The target was a tyrosine specific protein phosphatases domain-containing protein from Rhodospirillales.

Target sequence: MNESRPSALLHGSKNFRAVLPYQAADGRHLRSNILFRSGELSRLTETDLHVITQLNIKLICDLRTGREQSEFVSRWPEIANTKRLDLPNRDESDAGPHKIFELMKRHPGETGGLLAMDMLYRRKPKAFAKSLQMLFAALLQGDALPLLVHCHAGKDRTGFVVAMLLAAAGISRDDIIDDYIMSAHYFQAEHEAQNLAAWAKRSFGHEMHTDSTRPMVDTKRDYLEASLQEIDRGWGGVQAYLREAVGLTEADQTALQALLLL

Starting nanobody sequence: QVQLVESGGGLVQAGGSLRLSCAASGFDIKINIAHWYRQAPGKEREWVAAIILGSGDGHYADSVKGRFTISRDNAKNTVYLQMNSLKPEDTAVYYCNVRALTEEGLIKKYWGQGTQVTVSS

Co-folded model of the target and the binder:
């Protein structure tokens, strides 16, 4: 098999891709080229801007913090008529970098990285409930598709939000996880582990071994499963979570599915 | 017509090893992810492992981590599951499943017929 990495759609953004046209429970399929996901967009090339113009993206949902947005200012085609929705989130319990570093100090090496990721993913359902409500409202107002959802790496925050979009469309849990783990295909994980270690030393003066940072840049099925298990435990399932925590009514969900599915 | 054929199952003593194969034919499709599932008698089917064909990255259920290895041979259009340190609780029918992009641009799921694995104590 001459299986290689898929052709890069963009050169200046990591993890940029179209969400594939998975089949929903009712037999319809997600429309092709309607949902996109990505890492940050500060390094887009001129060729990338031409590609993005042809995608005709109507709404960008940026999940990054204000600091990330200031440090990594997105490039975008000047002629594109694209709306922007900024949804930087604050977890009520705020699991900020201090809790991550403390956890990793207590559990050096790979174990600490894995525990940090488990903690971060279990907090996402509560942390993103309001952001999801705002995103669904924007989609239902119209002229919001195709949609691009992105964060810094396009893996964690984007992965959870895209998972909830697919769940709202009626896509199965197995297919949701398949879409999430495709991020492993679009990264050079060893380089990302080194970059994270360098950032931690520069920003906080902490020496972090790549054994500790490697789990944090990996894409593992267990990471998204931790969010889904938290949803199961807290609400009894993803549809209840969408209804109760996110506020997506049955009528809203039906309307959203008419926009997303064929 | 896409067909998936599992092979390599059988009876093995606890602690032993087996290698399952899943050969795909019907070459009008592009496979991007392959899975192994298993179903023990009286139980619901459970996910075991997945491989992303482009990167070769493998993912595993907790119950099999460290004992099972998923791999592929692109030239033979075949996915493998190497099962080591087998336990009686690994006894099940093992199913290959692939996600493939059709010529129409849709994702379809294809299942094999299954291969029986029996681990005696």
């Amino acid at each position: 098999m001459n299986e290689s990495r898929p052709s890069a759609l963009l050169h200046g953004s990591k993890n940029f891709r179209a969400v594939l046209p998975y089949q929903a429970a009712d037999g319809r399929h997600l429309r092709s080229n309607i949902l996109f996901r990505s890492g940050e967009l500060s390094r887009l090339t001129e060729t990338d801007l031409h590609v993005i113009t042809q995608l005709n993206i109507k709404l960008i949902c940026d999940l990054r913090t204000g600091r990330e947005q200031s440090e990594f200012v997105s490039r975008w085609p000047e002629i594109a008529n694209t709306k922007r929705l900024d949804l930087p989130n604050r977890d009520e319990s705020d699991a900020g970098p201090h809790k991550i570093f403390e956890l990793m100090k207590r559990h050096p090496g790979e174990t600490g990285g894995l525990l940090a990721m488990d903690m971060l993913y279990r907090r996402k359902p509560k942390a993103f409930a309001k952001s999801l409500q705002m995103l669904f409202a924007a989609l239902l107002q119209g002229d919001a598709l195709p949609l691009l959802v992105h964060c810094h790496a396009g893996k964690d925050r984007t992965g959870f939000v895209v998972a909830m979009l697919l769940a709202a469309a009626g896509i199965s849990r197995d297919d949701i996880i398949d879409d999430y783990i495709m991020s492993a295909h679009y990264f050079q994980a060893e380089h990302e582990a080194q970059n994270l270690a360098a950032w931690a030393k520069r920003s906080f003066g902490h020496e972090m071994h790549t054994d500790s940072t490697r789990p944090m840049v990996d894409t593992k099925r267990d990471y998204l499963e931790a969010s889904l298990q938290e949803i199961d435990r807290g609400w009894g399932g993803v549809q209840a979570y969408l209804r109760e925590a996110v506020g997506l009514t049955e009528a809203d969900q039906t309307a959203l599915q008419a926009l997303l599915l064929l | 017509q896409v067909q998936l054929v599992e092979s390599g199952g059988g009876l093995v003593q606890a602690g032993g090893s087996l290698r399952l194969s899943c050969a795909a034919s019907g070459f009008d499709i592009k496979i991007n992810i392959a899975h192994w599932y298993r179903q023990a008698p009286g139980k619901e089917r459970e996910w075991v492992a997945a491989i992303i064909l482009g990167s070769g990255d493998g993912h595993y259920a907790d119950s099999v981590k460290g004992r099972f290895t998923i791999s592929r041979d692109n030239a033979k259009n075949t996915v493998y599951l190497q099962m080591n340190s087998l336990k009686p609780e690994d006894t099940a029918v093992y199913y290959c499943n692939v996600r493939a992009l059709t010529e129409e641009g849709l994702i379809k799921k294809y299942w094999g017929q299954g291969t029986q694995v029996t681990v005696s104590s």

All structures and outcomes described here were computed rather than measured, so they are plausible but untested predictions.

## Variant 1: L106F

In the starting nanobody, L106 in CDR3 rested against target H29. Replacing it with phenylalanine improved the modelled interface, and the variant became the running best.

F106 kept the contact with H29 and also reached target P21 and Q23. The binder shifted, and its I107 formed a backbone-to-backbone hydrogen bond with P21, while binder I52 left target H185 and binder K65 lost its salt bridge to target D222. The broad ring probably covered this loop surface well enough to outweigh those losses.

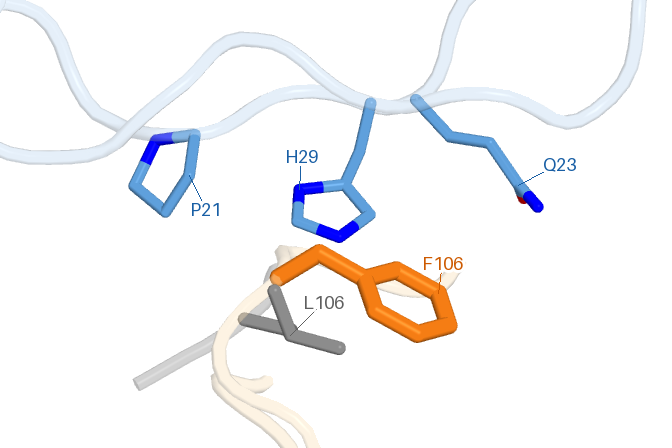
L106F beside target P21, Q23 and H29, with the old side chain in gray, the new one in orange and target residues in blue. Only one of the repeated predictions is pictured each time, with dashes for its possible hydrogen bonds; the description keeps to bonds found in a majority of the models.

## Variant 2: F106S

Serine replaced the CDR3 phenylalanine that lay across target P21, Q23 and H29. The result was a predicted loss, so F106 stayed.

S106 touched only H29, and a new contact between binder K108 and target Q23 did not make up the difference. Together, leucine, phenylalanine and serine suggested that this position benefits from a large nonpolar surface.

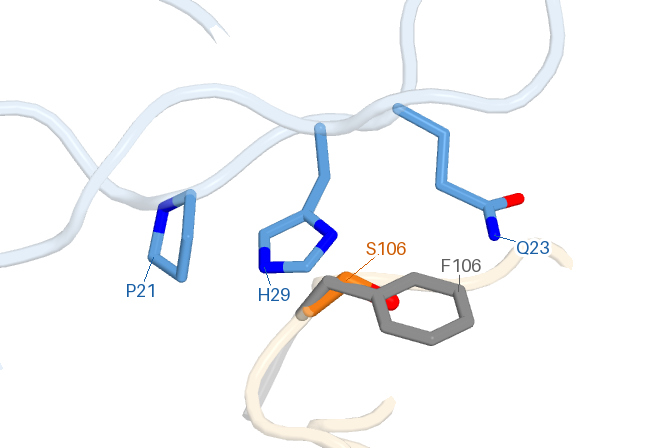
F106S with target P21, Q23 and H29.

## Variant 3: R99K

Binder R99, in CDR3, formed salt bridges with D175 and D178 on an acidic helix of the target. The exchange for lysine, which preserves the positive charge, was expected to help and was carried forward.

K99 retained those salt bridges, added one to target D174 and packed against D178, although binder F106 lost touch with target P21. Lysine's compact charged tip may fit among the clustered aspartates better than arginine's wide, flat guanidinium group.

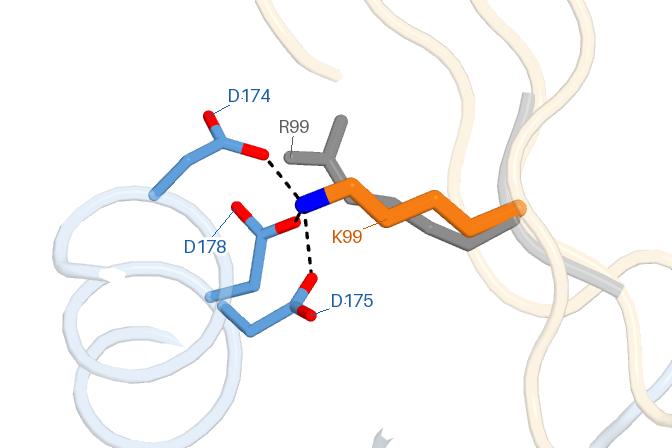
R99K with target D174, D175 and D178.

## Variant 4: I31Y/K99Y/G105N

Of the binder residues edited here, only K99 was firmly engaged, pairing with target D174, D175 and D178. I31 in CDR1 grazed target N2, and G105 in CDR3 lay at the edge of target P21, H29 and S32. The modelled interface deteriorated, and none of the edits was kept.

Y99 packed against target Y22 and hydrogen-bonded to D175 and D178, while binder Y31 and N105 made only faint contacts. In the shifted pose, binder K109 gained a salt bridge to D178 but lost its hydrogen bond to target S172. Removing a positive charge from the acidic patch was a likely cause, though the edits were not tested separately.

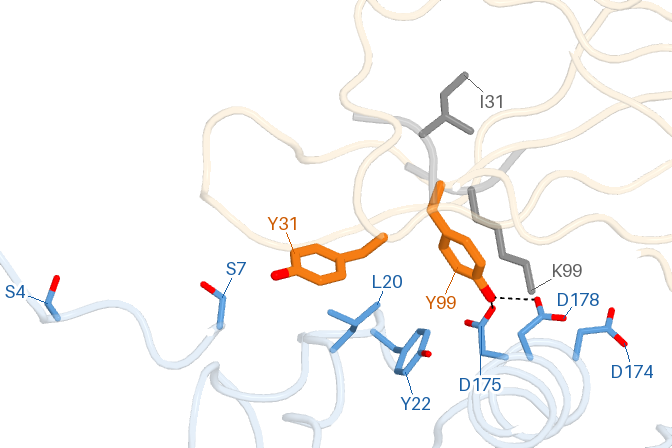
K99Y and I31Y, with target residues including S7, Y22, D174, D175 and D178.

## Variant 5: K30Y/N32S/A50V

In CDR1, K30 lay against target N2 and E3, and N32 brushed target P6, L20 and M182. A50 in CDR2 only just reached target I181. Editing them together brought a large predicted loss, leaving the running best unchanged.

The binder moved, with Y30 retaining only N2, S32 lightly touching L20 and V50 finding no lasting partner. CDR1 may have lost useful contact, or the branched valine may have disturbed its neighbours, but no single edit could be blamed.

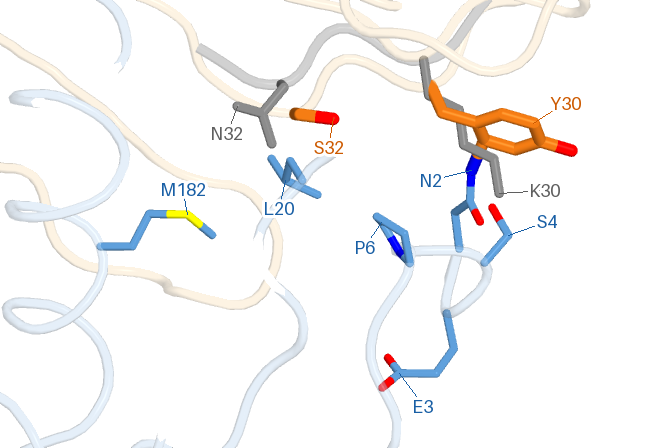
K30Y and N32S, with target residues including N2, E3, P6, L20 and M182.

## Variant 6: K30L/I33P/S55T

This variant changed binder K30, next to target N2 and E3, along with I33 in CDR1, which sat on target D178 and I181, and S55 in CDR2, which met target H185. The combination was expected to hurt badly and was dropped.

P33 and T55 kept the same partners, while L30 touched target M1 and made a backbone hydrogen bond to target S4. Further away, CDR3 lost the salt bridge from K99 to target D174 and the hydrogen bonds from I107 to target P21 and from K109 to target S172. Proline restricts the backbone and lacks an amide hydrogen, so it might have distorted CDR1 and the adjacent CDR3, though the other edits could also have contributed.

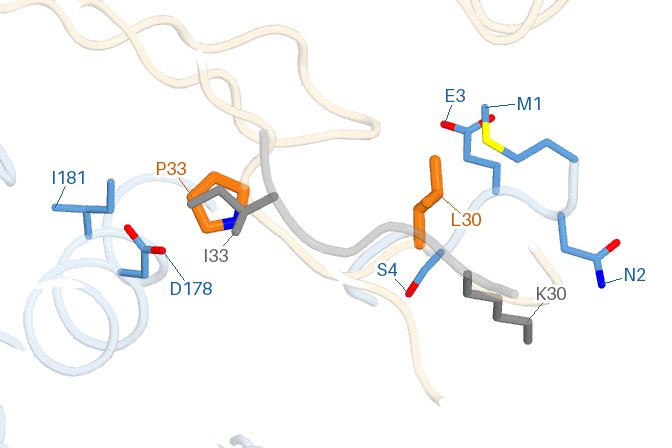
K30L and I33P, with target M1, N2, E3, S4, D178 and I181.

## Variant 7: G105R

Binder G105 made only glancing contact with target P21, H29 and S32. With arginine in its place the modelled interface deteriorated, and glycine was retained.

R105 skimmed the same residues, so the contacts did not explain the result. One possibility is that the CDR3 loop needs glycine's backbone freedom here.

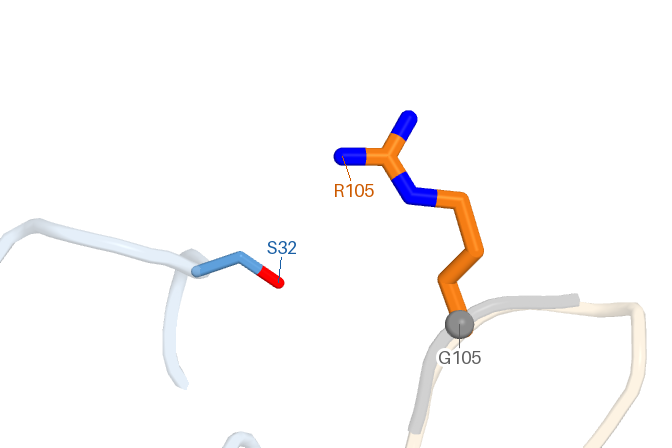
G105R near target S32.

## Variant 8: N32I

Isoleucine replaced the polar N32 of CDR1, which was loosely in touch with target P6, L20 and M182. This gave a predicted gain, and the edit joined L106F and R99K in the running best.

I32 settled against L20 and M182. Binder K99 also gained a hydrogen bond to the backbone of target D174, and binder F106 regained target P21. Leucine and methionine offer a hydrophobic surface, which probably suited isoleucine better than asparagine or the serine included in variant 5.

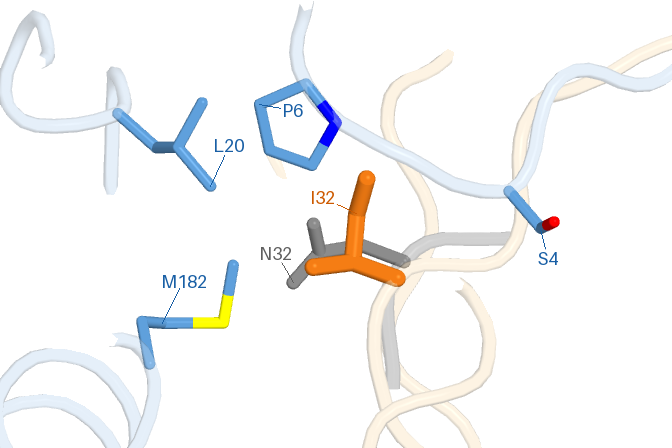
N32I with target S4, P6, L20 and M182.

## Variant 9: I33L

The neighbouring binder residue, I33, rested on target D178 and I181. When it became its isomer leucine, the modelled interface deteriorated sharply, and the edit was discarded.

L33 held on to D178 but not I181. Binder I32 also lost target L20, and binder F106 lost target P21. Since the two side chains are alike in size and hydrophobicity, shape was the likely issue: isoleucine branches next to the backbone, and leucine one carbon further out.

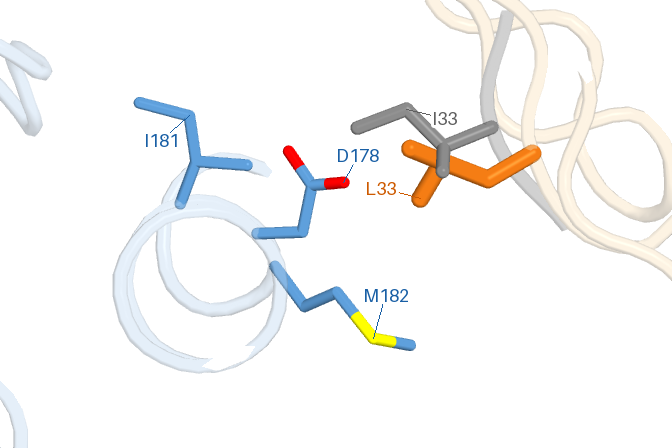
I33L with target D178, I181 and M182.

## Variant 10: K30I/K99R/F106L

Two CDR3 positions returned to their starting residues, alongside an edit of binder K30, which by now lay against target R5. K99 had been engaging target D174, D175 and D178, and F106 covering target P21 and H29. A large predicted loss followed, and the running best stood.

R99 no longer reached D174, L106 touched only H29, and I30 had no stable contact. Binder I32 also left target L20, and the backbone hydrogen bond between binder I107 and P21 disappeared. This was consistent with undoing the gains of variants 1 and 3, although the share due to K30I remained unknown.

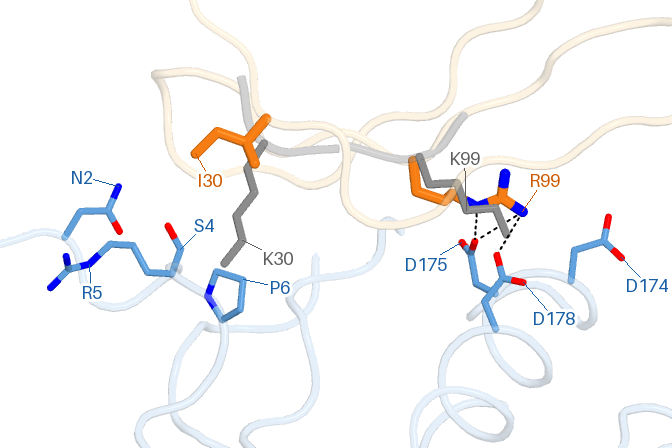
K99R and K30I, with target residues including R5, D174, D175 and D178.

## Variant 11: K109R

K109 in CDR3 donated a hydrogen bond to target S172 and formed a salt bridge with target D175. Arginine here was expected to hurt considerably, so lysine remained.

R109 scarcely reached S172 and lost the salt bridge. Binder Y37 lost its hydrogen bond and binder K99 its salt bridge to target D174, and binder I32 came away from target L20. As at position 99, positive charge alone seemed insufficient, perhaps because the bulkier group could not fit the polar network.

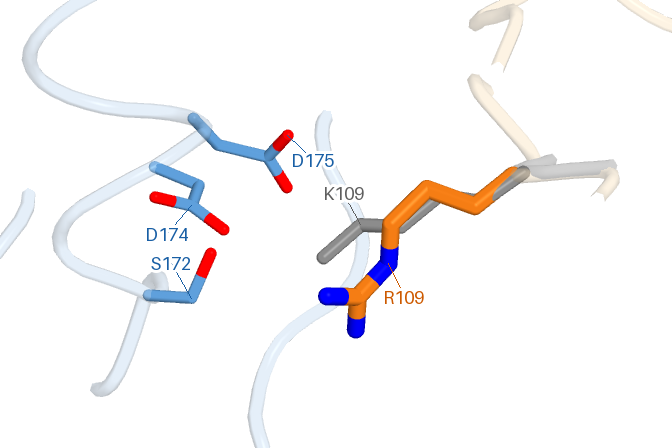
K109R with target S172, D174 and D175.

## Variant 12: D57N

D57 in CDR2, which leaned on target A184, was replaced by its neutral counterpart, asparagine. The modelled interface was about as good as before, and the edit was not adopted.

N57 made light contact with target A184 and H185. The aspartate had formed no salt bridge with the target, which may be why its charge mattered little.

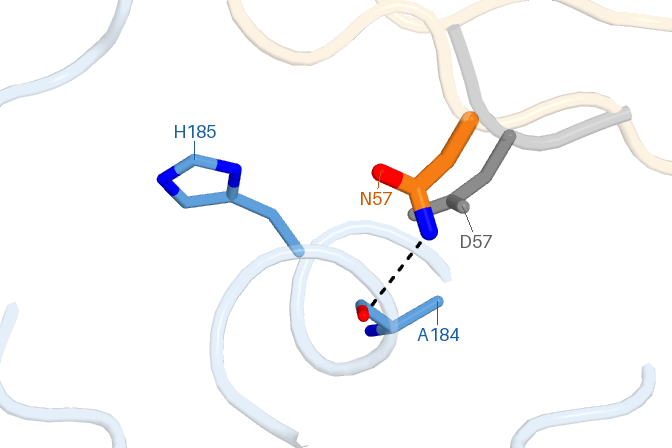
D57N with target A184 and H185.

## Variant 13: K30E/E103S/I107M

Binder K30 touched target R5, while E103 in CDR3 had no consistent partner. I107, also in CDR3, lay along target L20, P21 and Y22, with its backbone hydrogen-bonded to that of P21. Together the edits improved the modelled interface, and all three entered the running best.

M107 preserved the contacts of isoleucine, E30 only grazed target N2 and R5, and S103 remained unengaged. These contacts gave no clear explanation. Flexible methionine might fit the loop more comfortably, or removing a positive charge near R5 might relieve repulsion, but the gain could only be assigned to the whole set.

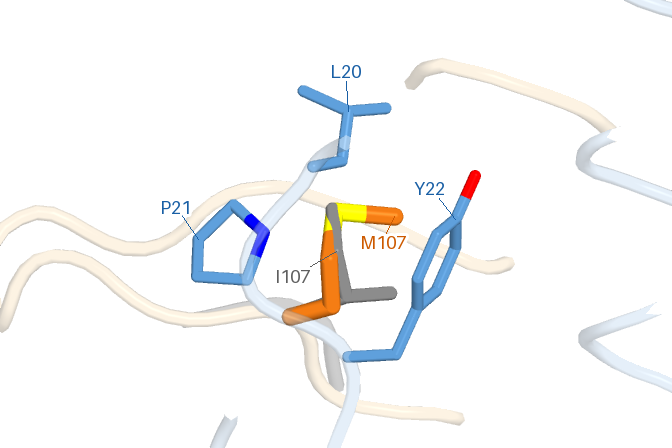
I107M with target L20, P21 and Y22.

## Variant 14: I33L

Leucine was tried again at binder position 33, now in the updated running best, where I33 still contacted target D178 and I181. The outcome was a predicted loss, and isoleucine was kept.

This time the pose shifted, and L33 touched target D178, I181 and M182. The loss of I181 in variant 9 therefore could not be the whole explanation. A preference for isoleucine's shape would fit both results, and touching more residues need not mean fitting better.

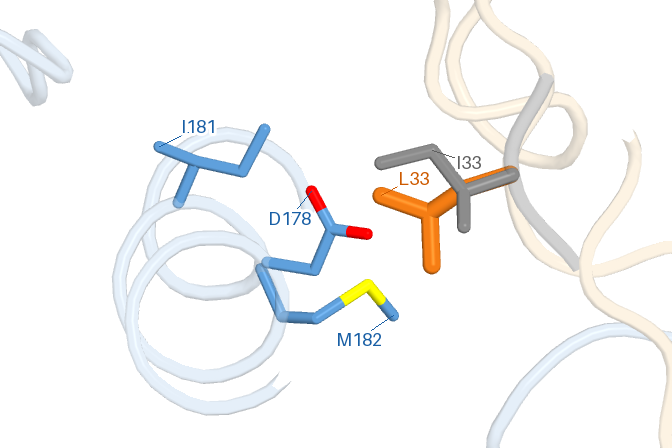
I33L beside target D178, I181 and M182.

## Variant 15: H59V

H59 in CDR2 packed against target I181. Substituting valine was expected to hurt, and the running best kept its histidine.

V59 was left with only marginal contact to I181. Although valine is more hydrophobic, it was probably too short to span the gap that the histidine ring had filled.

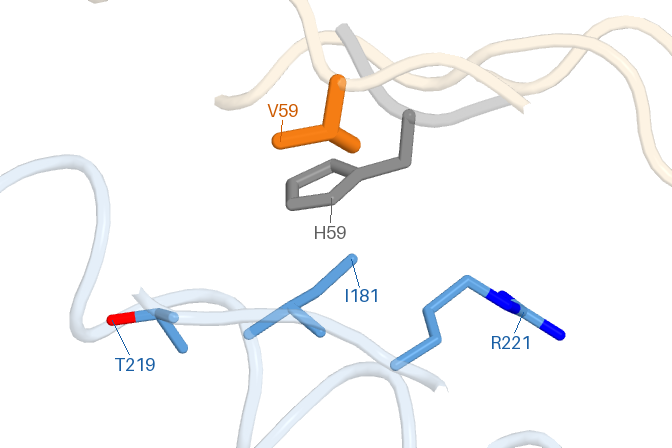
H59V with target I181, T219 and R221.

## The final design

The overall best was variant 13, carrying K30E/N32I/R99K/E103S/L106F/I107M. It showed a large predicted gain over the starting nanobody, and its interface was modelled with confidence.

Final sequence: QVQLVESGGGLVQAGGSLRLSCAASGFDIEIIIAHWYRQAPGKEREWVAAIILGSGDGHYADSVKGRFTISRDNAKNTVYLQMNSLKPEDTAVYYCNVKALTSEGFMKKYWGQGTQVTVSS

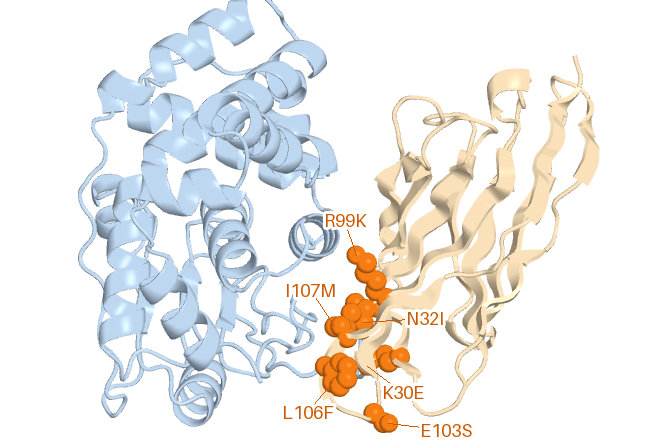
The final complex, with the target in pale blue, the binder in pale orange and side chains that differ from the start as orange spheres.

## What this target wants from a binder

The predictions favor lysines at binder positions 99 and 109, facing the acidic patch of target D174, D175 and D178 and the nearby S172. Hydrogen bonds from binder H35 to D178 and from binder Y37 to D174 completed this network, though neither residue was varied.

Around that polar centre, they favor well-fitted packing. Target I181 and M182 were best served by isoleucines at binder positions 32 and 33 and histidine at 59, alongside the unedited I52. The target loop surface of L20, P21, Y22 and H29 suited an aromatic ring at binder position 106 and a hydrophobic residue at 107, methionine or isoleucine, with its backbone bonded to P21.

The models argue against arginine at binder positions 99, 105 or 109, leucine at 33, valine at 59 and smaller side chains at 106. Tyrosine at 99 and proline at 33 are also suspect, though each appeared only alongside other edits. Even swaps that preserve charge or size deserve checking, because the predicted fit to this target appeared to depend closely on side-chain shape.